Mutating a minibinder against an IPExxxVDY family protein

The surface that the binder covers on this target, an IPExxxVDY family protein from Flavobacteriaceae, is made up of strands and loops, with aromatic and aliphatic side chains lying among polar and charged ones. The binder is a helical minibinder of 66 residues. All the structures and binding outcomes described here come from computation, and none has been measured.

Target sequence: MELIDVMVFIPSFSKDKLICFKEKFLQGYISSDEFYESPKYSLPVLFETENFPEMWNYVLDKQGRSFTFYFENTNKIFCPKAAIQVNIDGSICLVLSVVDLDCAEEYESKLKNSFPDDKCVTSYSYFMPSSREDFYKSL

Starting binder sequence: MTKDELREKLKNAFISEGLEDPDPVVEMIMDMIDDPDKPPSSELLKISHEFGSEAGRIVREYRKSQ

A model of the two together, with the target as the first chain:
């Protein structure tokens, strides 16, 4: 699997931008996880569910916990995977994973049109910074 | 389940899902179990998504045993 990640980094938490990305770019995508928990791996768990909408609403309403949603759509052969990461500091990574450089350029343009004030980065290696500090260091 | 048992089960789970070198990832998870305020790195989250479905189940089992 040699997908290229096109990422928009949103430095301040925005429920509206999360909803916008999901509505505009993730139509027909399904969550690839079967169980959701926050926090991951730690004791004790604060919230857990098998229901994607419940965890989505929890993340939209709660800050101070990191969480990453993974999505896939087998009908989108050129952009089969996506992710949304909300970081502890409230920053957000919006990711579309595409099959080649031509697709990366197309999707980068689409993302810049929808998120014109936010930085868009294309990476051939996994890159979802876990904080504003980590993102700015990577530039 | 003890922490030693947890560590061994996590190693075996990552190996069974195809992760070639599980020790660094397993130690990250063991450190997080003792420090709930420590945020997971982006690398841990990626590896967990790709190789860690069984590891997630094992951690939930460990929590129930505590």
């Amino acid at each position: 699997m040699e997908l290229i990640d096109v990422m928009v980094f949103i430095p301040s938490f925005s429920k509206d931008k999360l909803i916008c990305f999901k509505e505009k770019f993730l139509q027909g995508y399904i969550s690839s996880d079967e169980f959701y928990e926050s926090p991951k791996y730690s004791l004790p768990v604060l919230f857990e569910t098998e229901n994607f909408p419940e965890m989505w609403n929890y993340v939209l309403d709660k800050q101070g916990r990191s969480f990453t949603f993974y999505f896939e759509n087998t009908n989108k052969i050129f952009c089969p995977k996506a992710a949304i990461q909300v970081n502890i500091d409230g920053s957000i990574c919006l990711v579309l994973s595409v099959v080649d450089l031509d697709c990366a350029e197309e999707y980068e343009s689409k993302l810049k049109n929808s998120f014109p004030d936010d930085k868009c980065v294309t990476s051939y290696s996994y890159f979802m910074p876990s904080s504003r500090e980590d993102f700015y260091k990577s530039l | 389940m003890t922490k030693d048992e947890l560590r061994e089960k996590l190693k075996n789970a990552f190996i069974s899902e195809g992760l070639e070198d599980p020790d660094p990832v397993v130690e990250m998870i063991m450190d997080m179990i003792d420090d709930p305020d420590k945020p997971p790195s982006s690398e841990l989250l990626k590896i967990s998504h790709e190789f860690g479905s069984e590891a997630g189940r094992i951690v939930r089992e460990y929590r129930k045993s505590q």

Each mutant is made from the current lead, meaning the best design so far, and is compared with it. Mutations are always in the binder, and residues of the target are labelled as such.

H49L, in helix 3, is predicted to be deleterious. The histidine rests against target Y70, whereas the leucine mutant cannot be placed reliably on the target. Leucine has neither a flat ring nor hydrogen-bonding atoms, so hydrophobicity alone seems insufficient here.

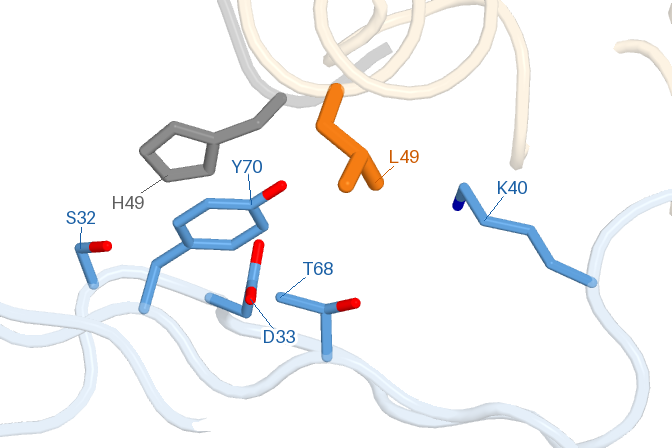
H49L overlaid on the earlier pose near target S32, D33 and Y70, with the old side chain gray, the new one orange and target residues blue. Only one of the repeated predictions is pictured each time, with dashes for its possible hydrogen bonds; only those that persist from model to model count as bonds in the text.

Combining I29Y, M32Y, I33F and H49F is also predicted to be deleterious. In helix 2 of the lead, I29 touches target Y41, I33 touches target L43, and M32 grazes the same loop. With aromatic rings at these positions and at 49, no convincing binding mode emerges. Crowding is plausible, but no single mutation can be blamed.

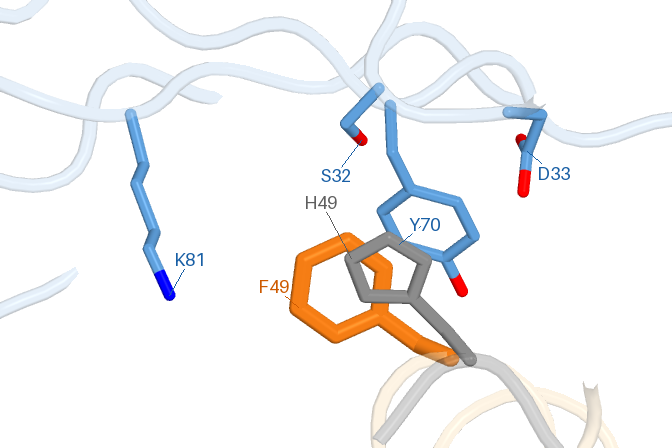
H49F overlaid on the earlier pose, beside target Y70 and K81.

The mutant carrying D35N, L44V, K46W and R60L is predicted to be deleterious. D35 hardly reaches the target, but L44, K46 and R60 lie against target Y41, Y126 and F35, respectively. The mutant's placement is uncertain, so disruption of these aromatic contacts is only a guess. The starting design remains the lead.

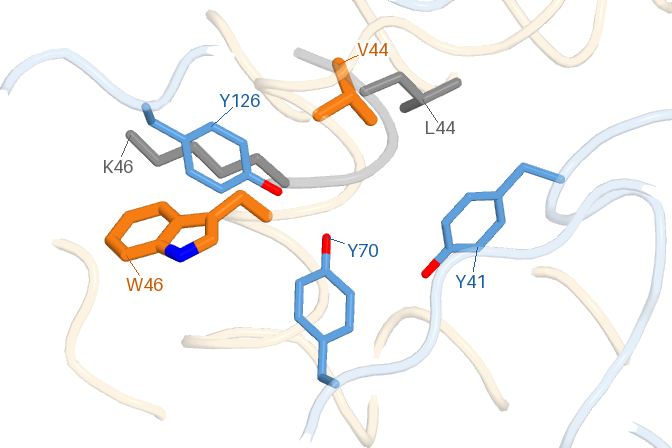
K46W and L44V with target Y41, Y70 and Y126.

S48D, in helix 3, is predicted to be beneficial. Like serine, aspartate touches target Y41 and hydrogen-bonds to it, but it also forms a salt bridge with target K40. That charge pair probably outweighs the hydrogen bonds lost at binder S42 and L45. This mutant becomes the current lead.

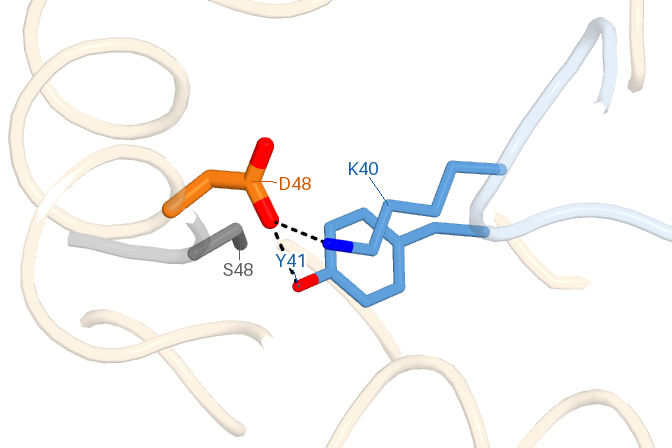
S48D with target K40 and Y41.

One turn back along the helix, L45K is predicted to be beneficial and is carried forward. Leucine only brushes the target, while lysine hydrogen-bonds to target T68 and Q85. A long, flexible side chain ending in a donor appears better matched to these polar neighbours.

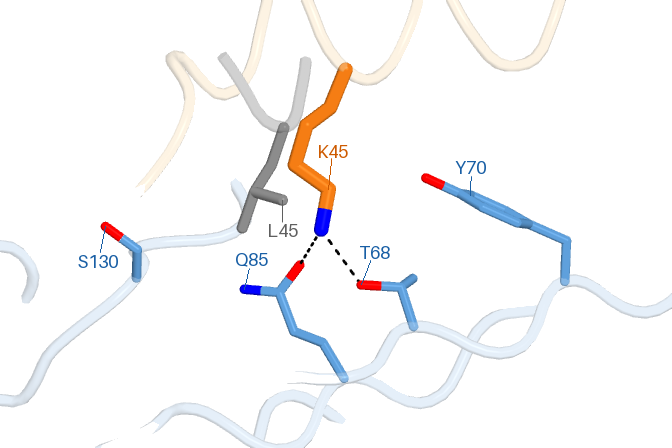
L45K among target T68, Y70, Q85 and S130.

Together, P39Q, H49Q, S53Q and G56Q are predicted to be beneficial. Q39 settles against target S130, which the proline scarcely reached. Q49 keeps the contact with target Y70 and adds a hydrogen bond to target S32. In the loop where S53 had no stable partner, Q53 hydrogen-bonds to the backbone of target E34 and F35. Q56 gives helix 4 a side chain against target F35, K40 and Y41. The binder also shifts on the target, so the gain belongs to the set, and all four are kept.

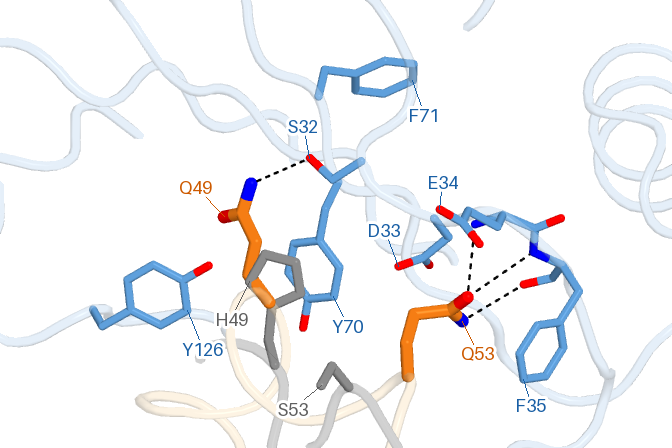
H49Q and S53Q with target S32, E34, F35 and Y70.

M32Q, in helix 2, is predicted to be strongly deleterious. Both side chains touch target Y41, but the backbone hydrogen bond between binder I33 and target L43 disappears as other contacts rearrange. Nonpolar methionine may seat the helix better, although the contacts do not fully explain so large a penalty.

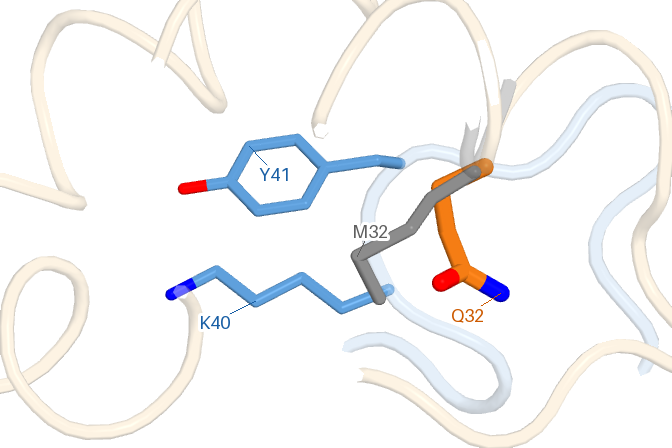
M32Q beside target K40 and Y41.

The pair I29H and R63M is predicted to be strongly deleterious, and gives no dependable model of the complex. In the lead, I29 lies on target Y41, while R63 in helix 4 pairs with target E37 and hydrogen-bonds to the backbone of target S42 and L43. Methionine cannot replace those polar interactions, and histidine makes a hydrophobic contact more polar. Either could be responsible.

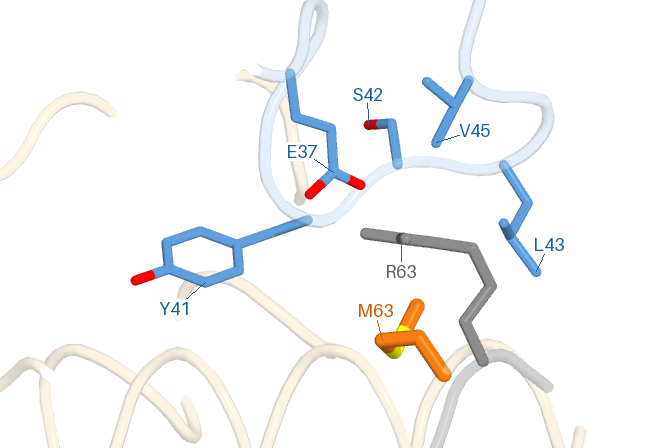
R63M with target E37, S42, L43 and V45.

D37H with K46R is predicted to be deleterious. R46 stays against target Y126 and gains a salt bridge to target D5, while loop residue 37 gives up its salt bridge to target R65 and rests on target I88. The new charge pair apparently does not make up for the losses, which include the backbone bond from binder I33 to target Y41.

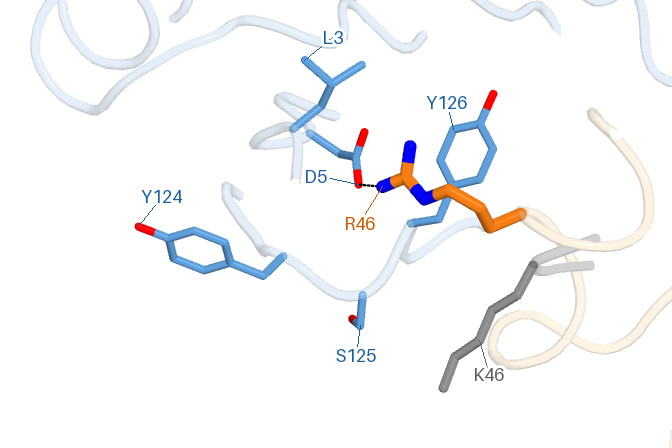
K46R near target D5, Y124 and Y126.

I29L is predicted to be neutral. Leucine lies against target Y41 as isoleucine does, suggesting that this contact tolerates either aliphatic shape. The current lead keeps I29.

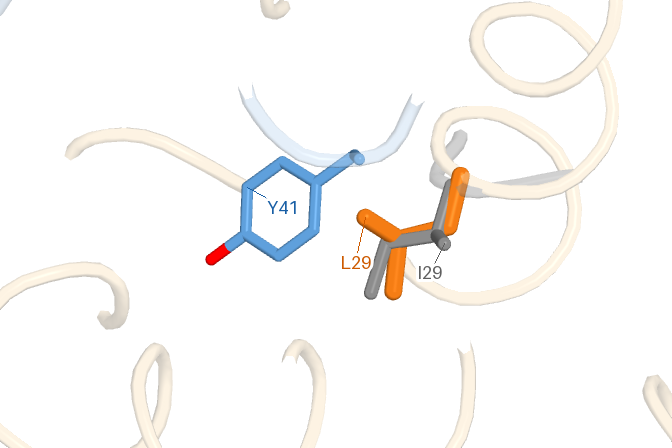
I29L beside target Y41.

In helix 4, Q56Y is predicted to be strongly deleterious. Glutamine fits against target F35, K40 and Y41, and with tyrosine the binder finds no well-defined position. The space may be too tight for a rigid ring.

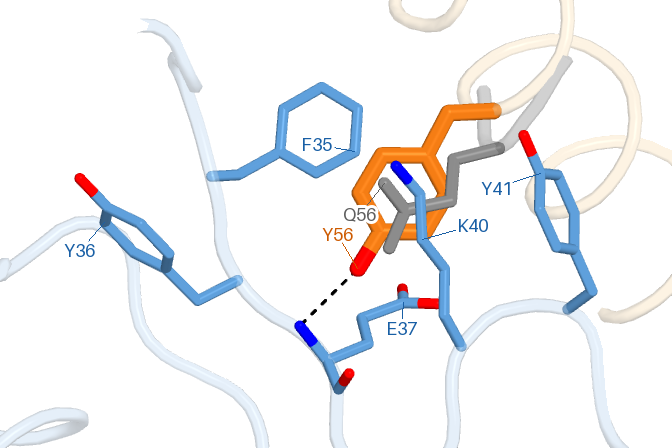
Q56Y among target F35, E37, K40 and Y41.

The double mutation I33V and Q49R is predicted to be beneficial. Valine preserves the backbone hydrogen bonds to target Y41 and L43. Arginine retains the contact with target Y70 and trades the bond to target S32 for a salt bridge with target D5 and a hydrogen bond to target S97, also lying along target K81 and Y126. The visible changes centre on arginine, but neither mutation is tested alone. Both enter the current lead.

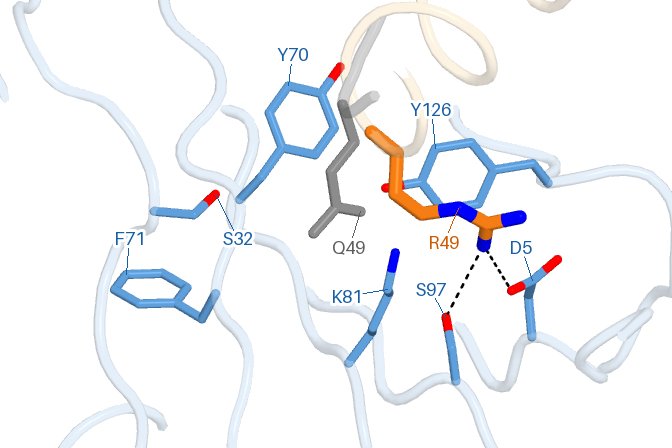
Q49R with target D5, Y70, K81, S97 and Y126.

K45L together with R49Y is predicted to be strongly deleterious. Leucine makes only glancing contact where lysine hydrogen-bonded to target Q85, S130 and the M128 backbone. Tyrosine still touches target Y70 and K81 and finds a hydrogen bond to target E72, but loses the links to target D5 and S97. Helix 3 thus seems to lose much of its polar anchoring.

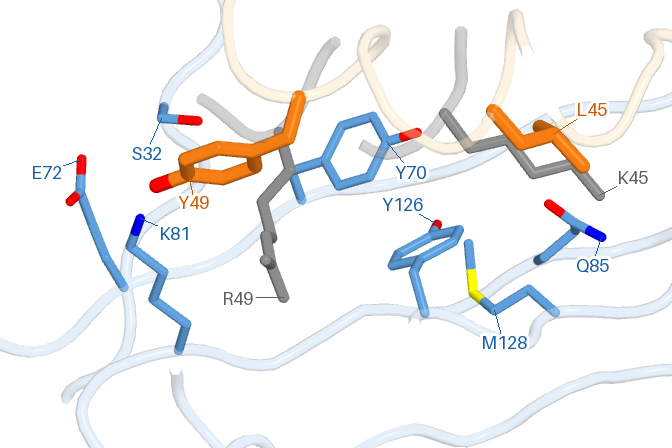
R49Y and K45L with target Y70, E72, K81 and Q85.

A mutant combining R49Y, Q53S, Q56E and V59I is predicted to be strongly deleterious, and its position on the target is unresolved. It removes the arginine paired with target D5, shortens the side chain that reaches the backbone of target E34 and F35, adds negative charge near that acidic loop, and enlarges a residue touching target Y41. These possible costs cannot be separated.

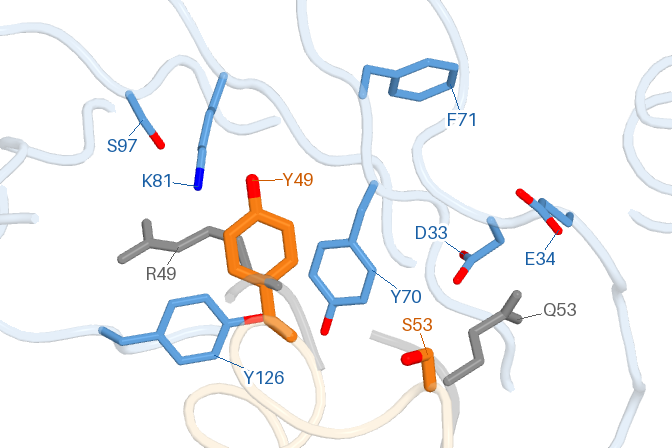
R49Y and Q53S with target D33, E34, Y70 and S97.

On its own, K45L is predicted to be deleterious. Leucine again only skims the site where lysine makes hydrogen bonds, supporting a role for the amino group. The penalty is smaller than when R49Y accompanies it, which implies that R49Y has a cost of its own in that pair.

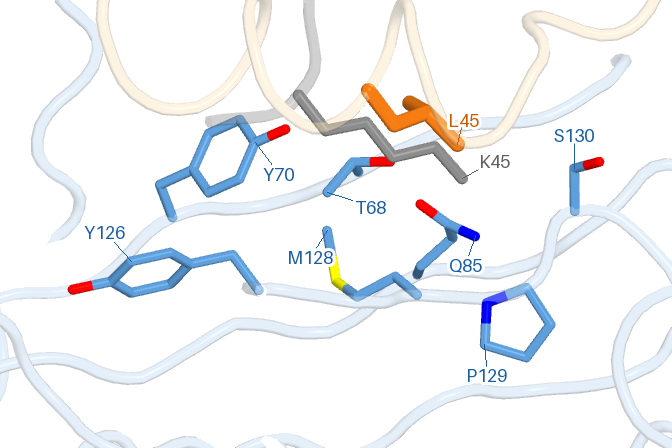
K45L among target Q85, Y126, M128 and S130.

The loop mutation Q39H is predicted to be deleterious. Histidine touches target I88 and S130 but lacks glutamine's hydrogen bond to target S66. Binder R49 also loses its salt bridge with target D5, so part of the cost may arise away from the mutation.

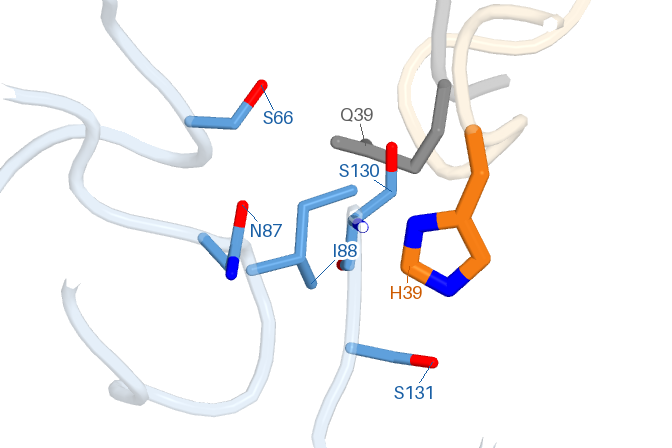
Q39H near target S66, I88 and S130.

K45A is predicted to be deleterious. Alanine makes only a backbone hydrogen bond to target Y126, with no side chain able to reach lysine's polar partners. Binder R49 also lets go of target D5 and S97, hinting that K45 helps hold helix 3 in place.

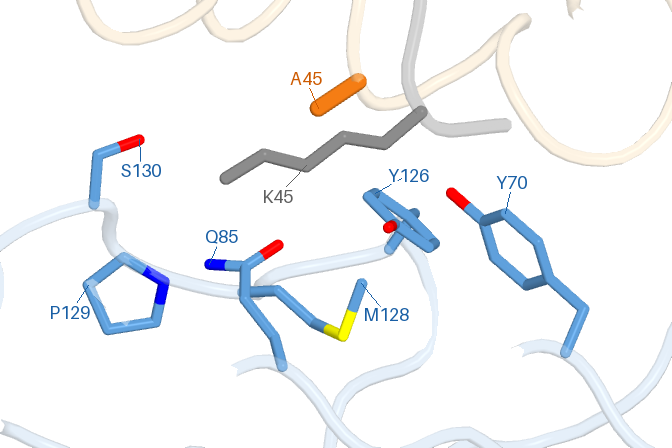
K45A with target Y70, Q85, Y126 and S130.

R49Q combined with Y62W is predicted to be strongly deleterious. Glutamine stays on target Y70 and hydrogen-bonds to target Y126, but cannot form the salt bridge with target D5. In helix 4, tryptophan touches target L43 as tyrosine did, while binder V33 loses its backbone bond to that residue. Both the lost charge and the larger ring may contribute.

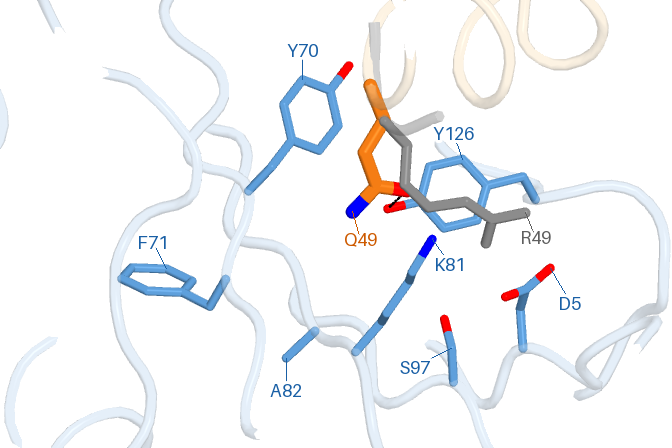
R49Q with target D5, Y70, S97 and Y126.

P36Q, in the loop after helix 2, is predicted to be deleterious. Contact moves from target P44 to target R65, and binder K45 and D48 lose some of their interactions. Proline's rigidity may help maintain a loop shape that positions helix 3.

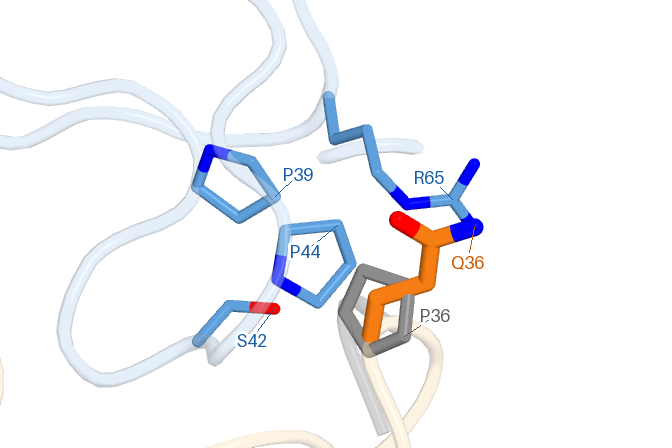
P36Q near target P39, S42, P44 and R65.

The best design overall is the lead established by I33V and Q49R. Relative to the start it carries I33V, P39Q, L45K, S48D, H49R, S53Q and G56Q. It is predicted to be a far better binder, and its interface is modelled with confidence.

Final binder sequence: MTKDELREKLKNAFISEGLEDPDPVVEMIMDMVDDPDKQPSSELKKIDREFGQEAQRIVREYRKSQ

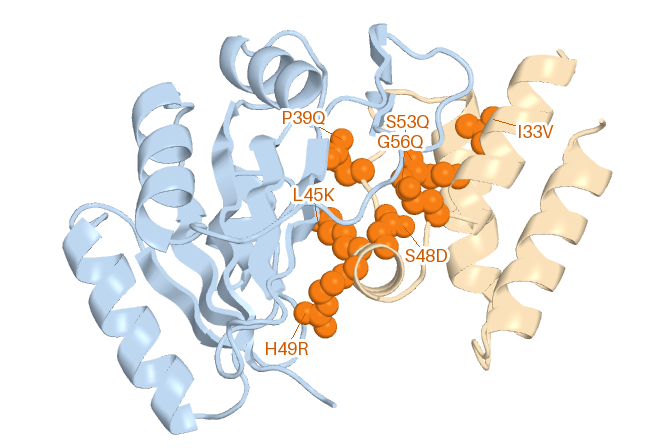
The final complex, with the target pale blue, the binder pale orange and side chains that differ from the start as orange spheres.

The predictions favor a binder that surrounds target Y41 with modest nonpolar side chains, here I29, M32, L44, A55 and V59, with leucine serving equally at 29. The same target loop is held by backbone hydrogen bonds from binder V33 and by binder P36, Y62 and R63, the last of which also pairs with target E37.

Along helix 3, they favor charged residues with specific partners: lysine at 45 to hydrogen-bond with target Q85, S130 and the M128 backbone, aspartate at 48 for target K40 and Y41, and arginine at 49 to lie across target Y70 and reach target D5. The evidence is most direct at 45 and 48, where single mutations isolate the gains. Glutamines at 53 and 56 cover the region around target F35, alongside binder R57 and R60, which pair with target acids. In the loop before helix 3, binder D37 and Q39 engage target R65 and S66.

The predictions disfavor leucine or alanine at 45, leucine at 49, glutamine at 32 or 36, histidine at 39 and tyrosine at 56. Every mutant that introduces phenylalanine, tyrosine or tryptophan fares worse, although most carry other mutations too. On this surface, predicted binding improves when the nonpolar contacts around target Y41 are preserved and polar side chains reach matching groups nearby.